# Nanobody design against a bacterial MarR-type helix-turn-helix protein

The target is a bacterial protein containing a MarR-type helix-turn-helix domain.

Target sequence: MAKRKKEIQVGVRNEKDIRREVIAAWKAAERGESPKRPVERIYFTDVATLLKTLTNRRYDLLHSLRHKGPMSARALSQLLERDYKNVHTDVKALLQIGLIETDKDGRFYVPWDRISTEIELAA

Starting nanobody: QVQLQESGGGLVQAGGSLRLSCKASGITFSSYSFTWYRQAPGKERELVALIQSGGLKGTVDSVKGRFTISRDNVQNTVYLEMNNLKPEDTAVYYCNALDRSFSVFYWGQGTQVTVSS

Predicted starting complex, target first:
């Protein structure tokens, strides 16, 4: 059997729906309940923000960093053959939203094998 | 060991401003969402503001336009800027950290905000 890939769900939610989800999760936790299959998730306010954040260059960065393993922003800029300042900007943005993480040595890494996303077109 | 330490509460006149801080340790800060809750005497604890790990944020209608939540991932600190304070904002304010799977919650000890008329 193939090993299950580590996944993060990236989506669009309005903040009122998130508030309801958070309150519901909090009240469930107070009752001693927890999700049977907890799913990690990151939400954006709208599709435009999601697409502005997850650009082609940032996807290439994520893919390369996942493949090559943990490294500094300097090493990553050399690997990608991109300007250090631009790579550093992309790393900060991805770190802020949680799509990359920092290890104890200060190197950046991608913990996920898969990013799944769902964009609702019905409005 | 996960710890959330609130600060910045106090006594203020109606119309005044306060800035609450919540310093987090023992977690990977950027992977957590944070909420501010408040509890007035004799009332249930209520959500006031939230900020997600991805930056999505908001406040409840009763404080909209007056309160702003923000986070500093370098300082591992969450803020609640409170402006135009009213006596009904008087409560103990609690910081809460929530992981990305909405499974684990950590609470601070709370900080008292008292708004005099």
């Amino acid at each position: 059997m193939a090993k299950r890939k580590k996944e993060i769900q990236v989506g669009v939610r309005n903040e009122k729906d998130i508030r309801r989800e958070v309150i519901a999760a909090w009240k469930a936790a107070e009752r001693g309940e927890s999700p049977k299959r907890p799913v990690e998730r990151i939400y954006f306010t709208d599709v435009a923000t999601l697409l502005k954040t997850l650009t082609n260059r940032r996807y290439d960065l994520l893919h390369s960093l996942r493949h090559k393993g943990p490294m500094s922003a300097r090493a990553l800029s050399q690997l990608l053959e991109r300007d250090y300042k631009n790579v550093h900007t992309d790393v900060k943005a991805l770190l802020q939203i949680g799509l990359i993480e920092t290890d104890k040595d200060g190197r950046f890494y991608v913990p996920w094998d898969r990013i799944s996303t769902e964009i609702e077109l019905a409005a | 060991q996960v710890q959330l330490q609130e600060s910045g509460g106090g006594l203020v006149q109606a119309g005044g401003s306060l800035r609450l801080s919540c310093k987090a340790s023992g977690i990977t800060f950027s992977s957590y969402s944070f909420t501010w809750y408040r509890q007035a005497p004799g009332k249930e604890r209520e959500l006031v503001a939230l900020i997600q790990s991805g930056g999505l944020k908001g406040t409840v209608d009763s404080v909209k336009g007056r309160f702003t939540i923000s986070r500093d991932n370098v300082q591992n600190t969450v803020y609640l800027e409170m402006n135009n304070l009213k006596p009904e904002d008087t409560a103990v304010y609690y910081c809460n950290a929530l992981d990305r799977s909405f499974s684990v919650f950590y609470w601070g000890q709370g900080t008292q905000v008292t708004v005099s008329s």

The site spans a target helix carrying I18, R19, V22 and W26, a strand around R41 to F44, and nearby E40 and E101. All structures and outcomes here are computed, not measured.

Numbering is sequential along each chain, not by an antibody scheme. Edited residues belong to the nanobody, and the partners they contact belong to the target. Each variant is built on and compared with the reference, the best design so far.

## 1. S31R/K57I

S31 in CDR1 grazes target E101, and K57 in CDR2 grazes E15. The predicted binding advantage goes to the variant, which becomes the reference. R31 forms a salt bridge with E101, while I57 stays peripheral. The charge pair is a plausible cause, though neither edit is isolated.

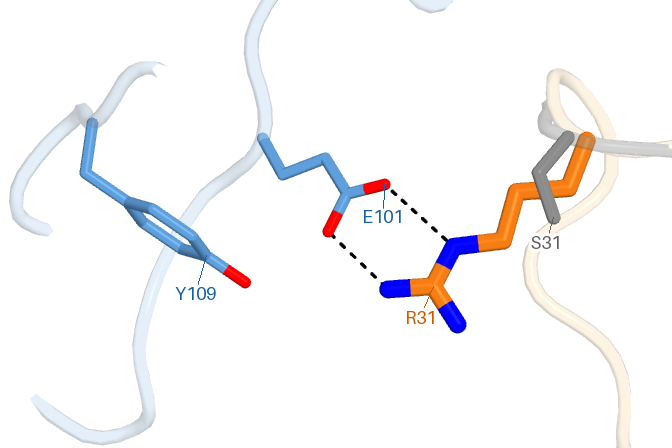
S31R near target E101 and Y109, with the old side chain gray, the new one orange and target residues blue. These views use one predicted model apiece and draw its polar contacts as dashes; the text follows the consensus of the predictions, so the two can differ.

## 2. L56N

L56 in CDR2 packs against target R13, I18, Y43, F44 and T45. The variant is predicted to bind less well than the reference. N56 hydrogen-bonds to the Y43 backbone but leaves R13 and I18. One polar bond probably cannot replace leucine's cover of this largely hydrophobic patch.

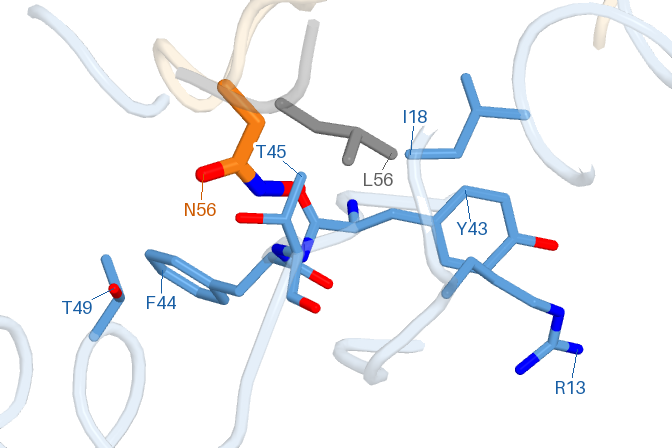
L56N with target I18, Y43, F44 and T45.

## 3. I57Y/G58D/F102W

I57 and G58 lightly touch the target around E15, while F102 in CDR3 lies against I18, E21, V22, A25 and R41. The computed verdict is reduced binding. Y57 has no stable partner, D58 forms a salt bridge with R19, and W102 trades A25 for Y43. D58 also sits against acidic E15, which may offset its gain, but the edits cannot be separated.

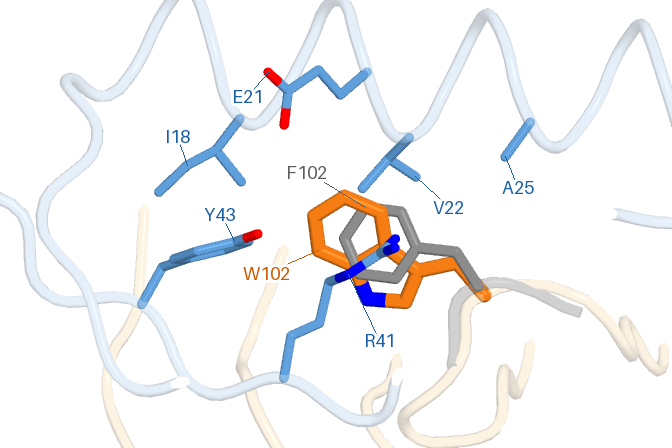
F102W among target I18, E21, V22, A25, R41 and Y43.

## 4. R100K/S101F

R100 in CDR3 forms salt bridges with target E40 and E101, bonds to the R41 and G98 backbones, and packs against I42 and W112. S101 rests on P38. Predicted engagement falls sharply. No reliable binding pose emerges, so contacts cannot show which edit is responsible.

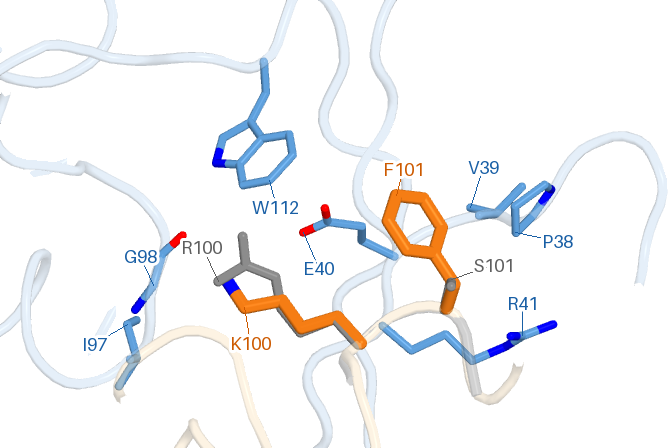
R100K/S101F with target P38, E40, R41, G98 and W112.

## 5. S33I/S53N/G58I

S33 in CDR1 has no stable contact. In CDR2, S53 bonds to the target's I97 backbone, and G58 skims E15, I18 and R19. Predicted binding favors the variant, and all three edits carry forward. I58 packs against the residues glycine only skimmed, N53 bonds to the Q96 backbone, and I33 just reaches V22. Nanobody Y37 and Q52 gain hydrogen bonds to W26 and the R41 backbone, respectively. A closer fit at several points is the likely benefit.

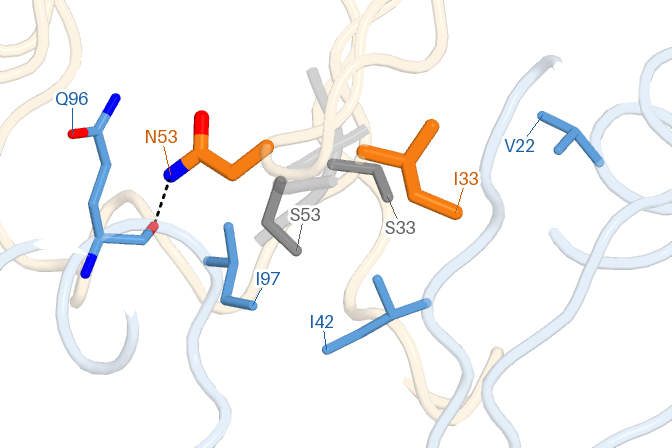
S53N and S33I with target V22, I42, Q96 and I97.

## 6. L50V/G54F

In CDR2, L50 packs against target V22, and G54 brushes F44, T49 and I97. The variant is expected to bind about as well as the reference, which stays. F54 covers T49, T53, Q96 and I97, but the shorter V50 loses V22, and nanobody Y37 loses its bond to W26. Gains and losses may cancel.

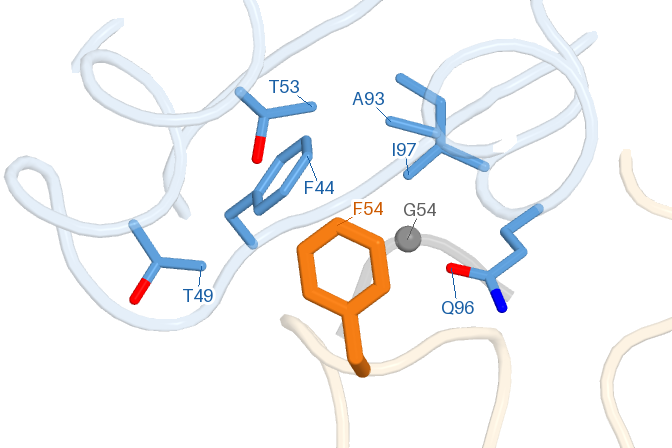
G54F with target T49, T53, Q96 and I97, the old binder laid onto the new pose.

## 7. L50E/S101D

L50 contacts target V22, and S101 contacts E40. The prediction is greatly reduced binding. E50 only grazes I18 and V22, D101 lies against P38, V39 and E40, and nanobody R31 loses its salt bridge. Both acids look poorly placed, one beside hydrophobic residues and the other beside a like charge.

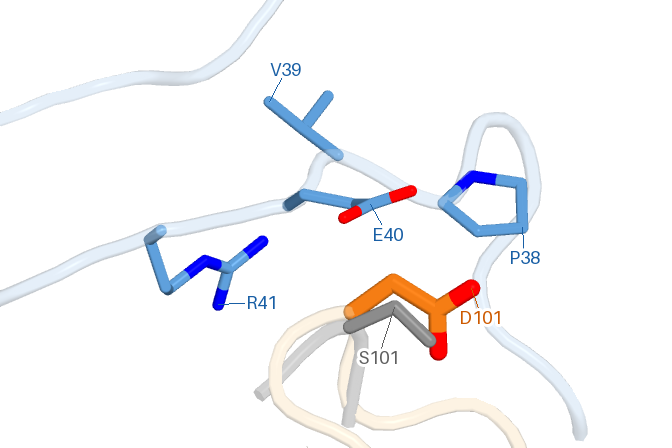
S101D beside target P38, V39, E40 and R41.

## 8. S30T/R100T

S30 in CDR1 skims target L95 to G98, while R100 pairs with E40 and contacts R41, G98 and W112. Modelled engagement drops relative to the reference. T30 remains marginal. T100 keeps the R41 backbone bond and hydrogen-bonds to E40, but loses the salt bridge, G98 and W112. Threonine probably lacks the necessary reach and charge.

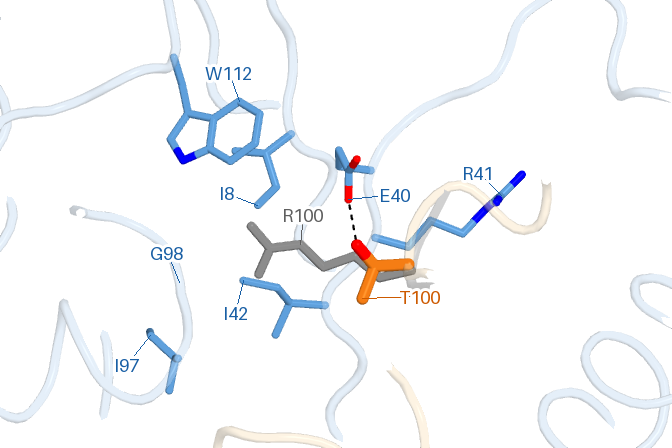
R100T with target E40, R41, G98 and W112.

## 9. I58V/R100K

I58 covers target E15, I18 and R19, and R100 bridges to E40 while packing against W112. The reference holds a large predicted advantage. V58 loses R19. K100 keeps both backbone bonds but loses the salt bridge and W112. Lysine seems unable to mimic arginine's flat, multiply bonding tip, although V58 may share the cost.

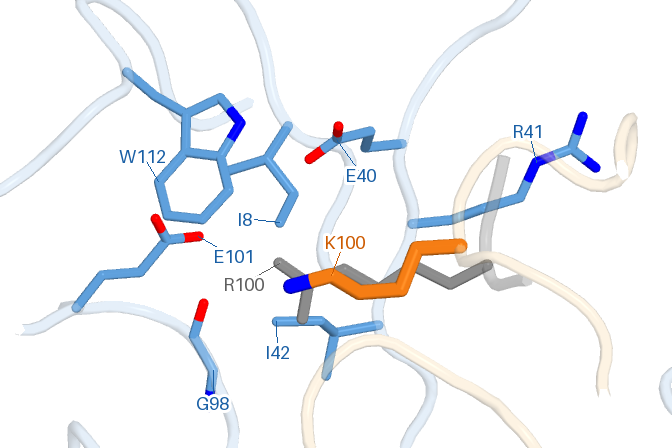
R100K with target E40, R41, G98 and W112.

## 10. L56N

In the current reference, L56 packs against target I18 and Y43. The variant is predicted to bind far less well. N56 again bonds to the Y43 backbone and leaves I18, while nanobody Q52 and N53 lose their bonds to the R41 and Q96 backbones. This leucine may help position the whole loop.

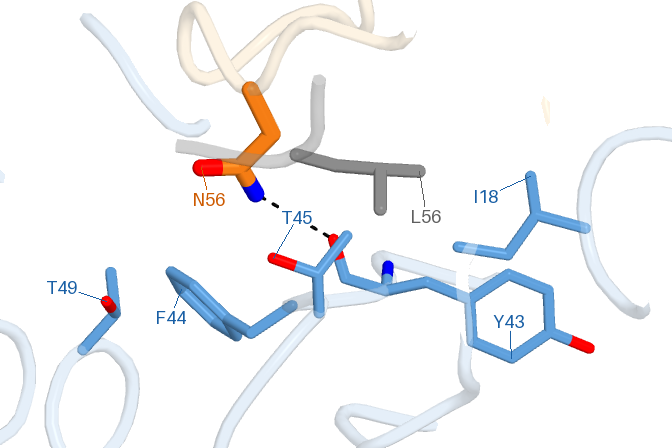
L56N with target I18, Y43 and F44.

## 11. L50M/N96W/F102L

L50 touches target V22. In CDR3, N96 grazes W26, and F102 packs against E21, A25 and R41. The verdict is much weaker predicted binding. M50 adds I18 and W96 packs against W26, but L102 loses A25, and nanobody Y37 loses I23 and its W26 bond. The bulky W96 may displace Y37, though no edit is isolated.

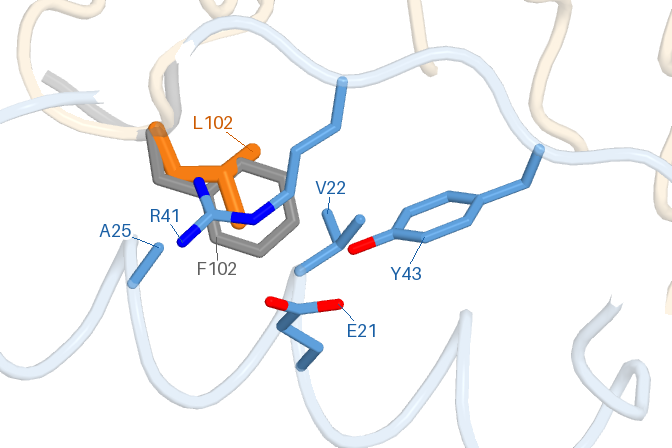
F102L with target E21, V22, A25 and R41.

## 12. S103T

S103 in CDR3 lightly touches target A29, P35 and P38. Predicted engagement improves, and the variant becomes the reference. T103 packs against both prolines, and nanobody G55 gains a backbone bond with T45. The added methyl group probably suits the nonpolar proline rings.

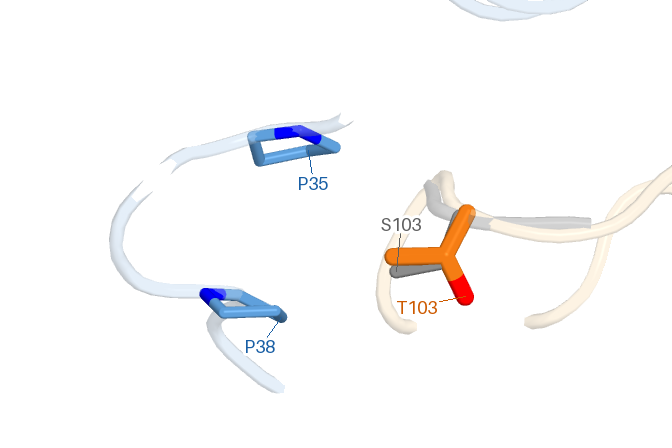
S103T beside target P35 and P38.

## 13. T35W/L56F/R100D

T35 in CDR1 grazes target V22, L56 covers I18, Y43 and F44, and R100 bridges to E40 and E101. Predicted binding favors the reference by a wide margin. The variant has no dependable pose to inspect. Aspartate would likely be repelled by the two glutamates, and either new aromatic might crowd the interface.

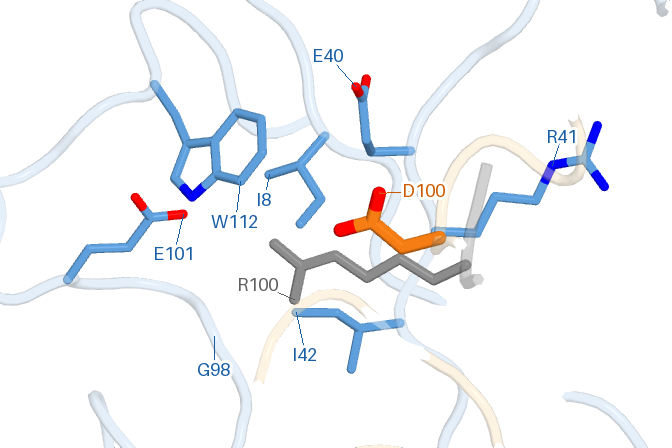
R100D with target E40, R41, E101 and W112.

## 14. I58P

I58 lies across target E15, I18 and R19. The variant is expected to bind much less well than the reference. P58 keeps only a slight touch on E15, and nanobody Y37 and Q52 lose their bonds to W26 and R41. Proline probably both removes packing and distorts the backbone.

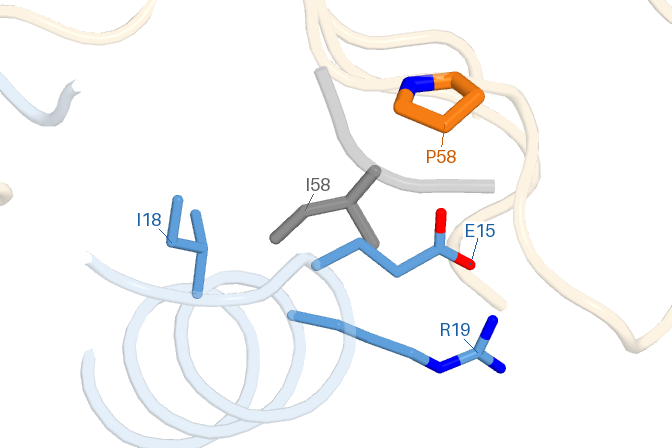
I58P with target E15, I18 and R19.

## 15. L56P

L56 packs against target I18, Y43 and F44. The computed verdict is weaker binding. P56 keeps I18 and Y43 and trades F44 for T45, but nanobody Q52 and G55 lose bonds to the R41 and T45 backbones. Being nonpolar appears insufficient without a shape that preserves the loop's fit.

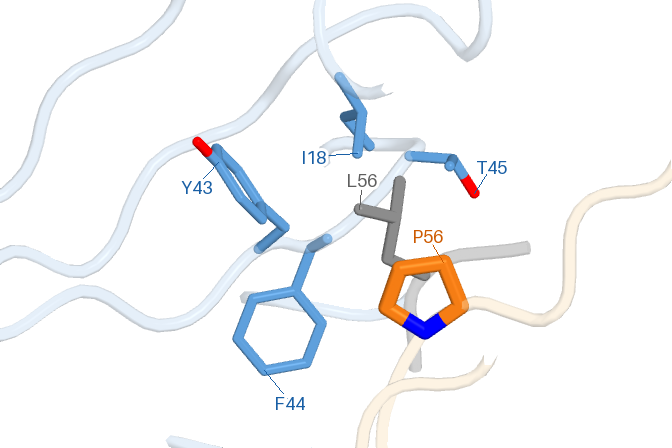
L56P with target I18, Y43, F44 and T45.

## 16. R31S/L98F

R31 pairs with target E101, and L98 in CDR3 packs against V22 and A25. Modelled engagement is greatly reduced. S31 makes no lasting contact, and F98 shifts from V22 toward W26. The lost salt bridge and the larger ring could each contribute.

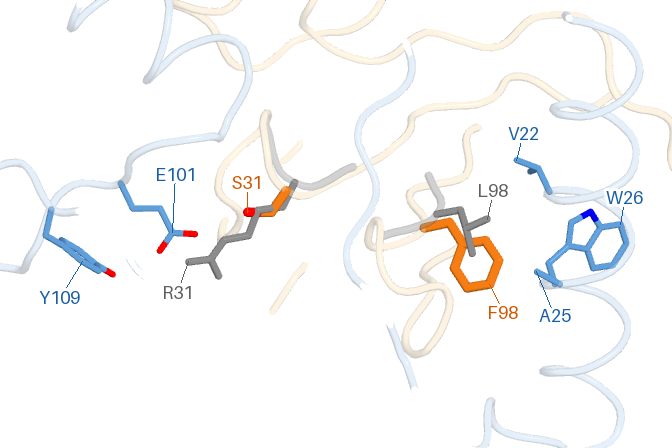
L98F and R31S with target V22, A25, W26 and E101.

## 17. N53S

N53 bonds to the target's Q96 backbone and packs against Q96 and I97. The predicted advantage lies with the reference. S53 only brushes both residues. Nanobody G54 picks up a Q96 backbone bond, but G55 loses its bonds to T45. This lone reversion suggests that asparagine's extra reach helps seat the loop.

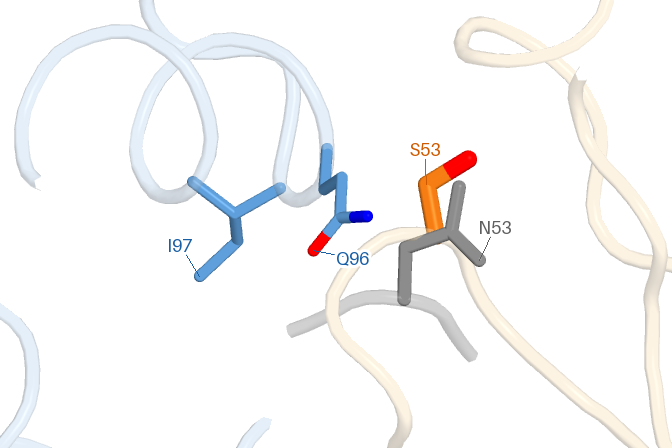
N53S beside target Q96 and I97.

## 18. L50P/N53G/L98I

L50 contacts target V22, N53 holds Q96 and I97, and L98 covers V22 and A25. The variant is predicted to bind far more weakly than the reference. P50 loses contact, G53 gives up the Q96 bond, and I98 loses A25. Each edit thins the interface, and the losses plausibly add up.

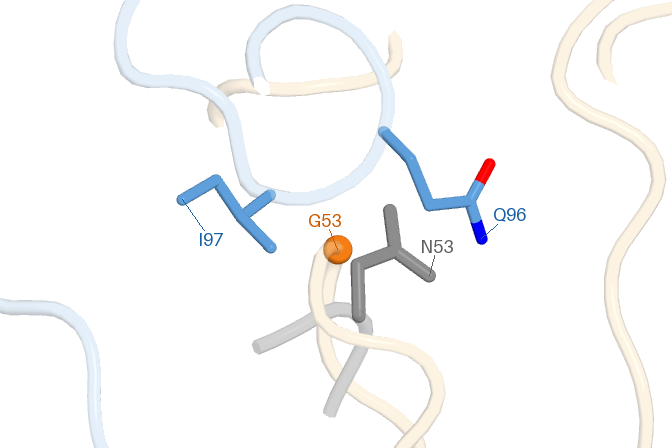
N53G beside target Q96 and I97.

## 19. R100G

R100 bridges to target E40 and E101, packs against W112, and bonds to the R41 and G98 backbones. The verdict is a large fall in predicted binding. G100 retains only the backbone bond with R41. Made alone, this edit gives the clearest evidence that the arginine side chain anchors the interface.

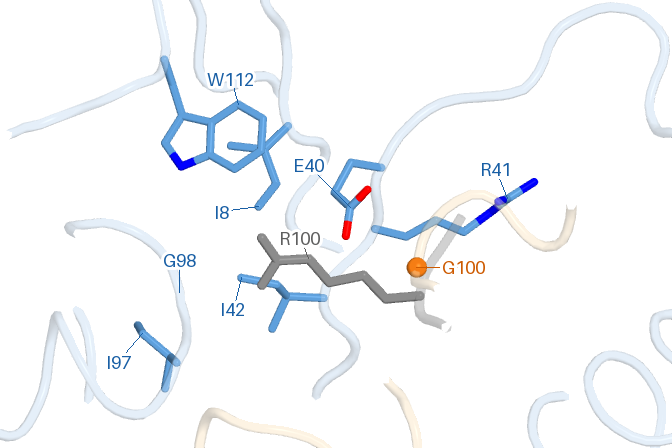
R100G with target E40, R41, G98 and W112.

## The final design

The best design overall is variant 12, carrying S31R/S33I/S53N/K57I/G58I/S103T. It has a confidently modelled interface and is predicted to bind far better than the starting nanobody.

Final sequence: QVQLQESGGGLVQAGGSLRLSCKASGITFSRYIFTWYRQAPGKERELVALIQNGGLIITVDSVKGRFTISRDNVQNTVYLEMNNLKPEDTAVYYCNALDRSFTVFYWGQGTQVTVSS

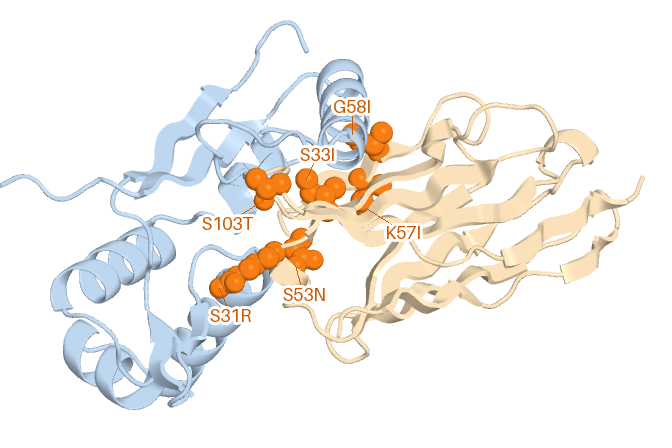
The final complex, with the target pale blue, the nanobody pale orange and side chains that differ from the start as orange spheres.

## What this target wants

The predictions favor arginine at nanobody position 100, reaching target E40, E101 and W112. R31 adds another salt bridge to E101, though it was never changed alone.

Along the target helix, they favor nonpolar side chains that fit closely: L56 on I18 and neighboring Y43 and F44, and I58 on E15, I18 and R19. L50, L98 and F102 surround V22, but the evidence for them comes only from combined edits. Nanobody Y37, F105 and W107 gather around target W26 and were never varied.

At the edges, the predictions favor asparagine at nanobody position 53 for the Q96 backbone, and threonine at 103 against P35 and P38.

They disfavor replacing R100, asparagine at 56 and proline at 56 or 58. Less certainly, they disfavor acids beside target V22 or E40. New contacts often come with lost hydrogen bonds at nanobody Y37, Q52 or N53, so an edit is best judged across the whole interface.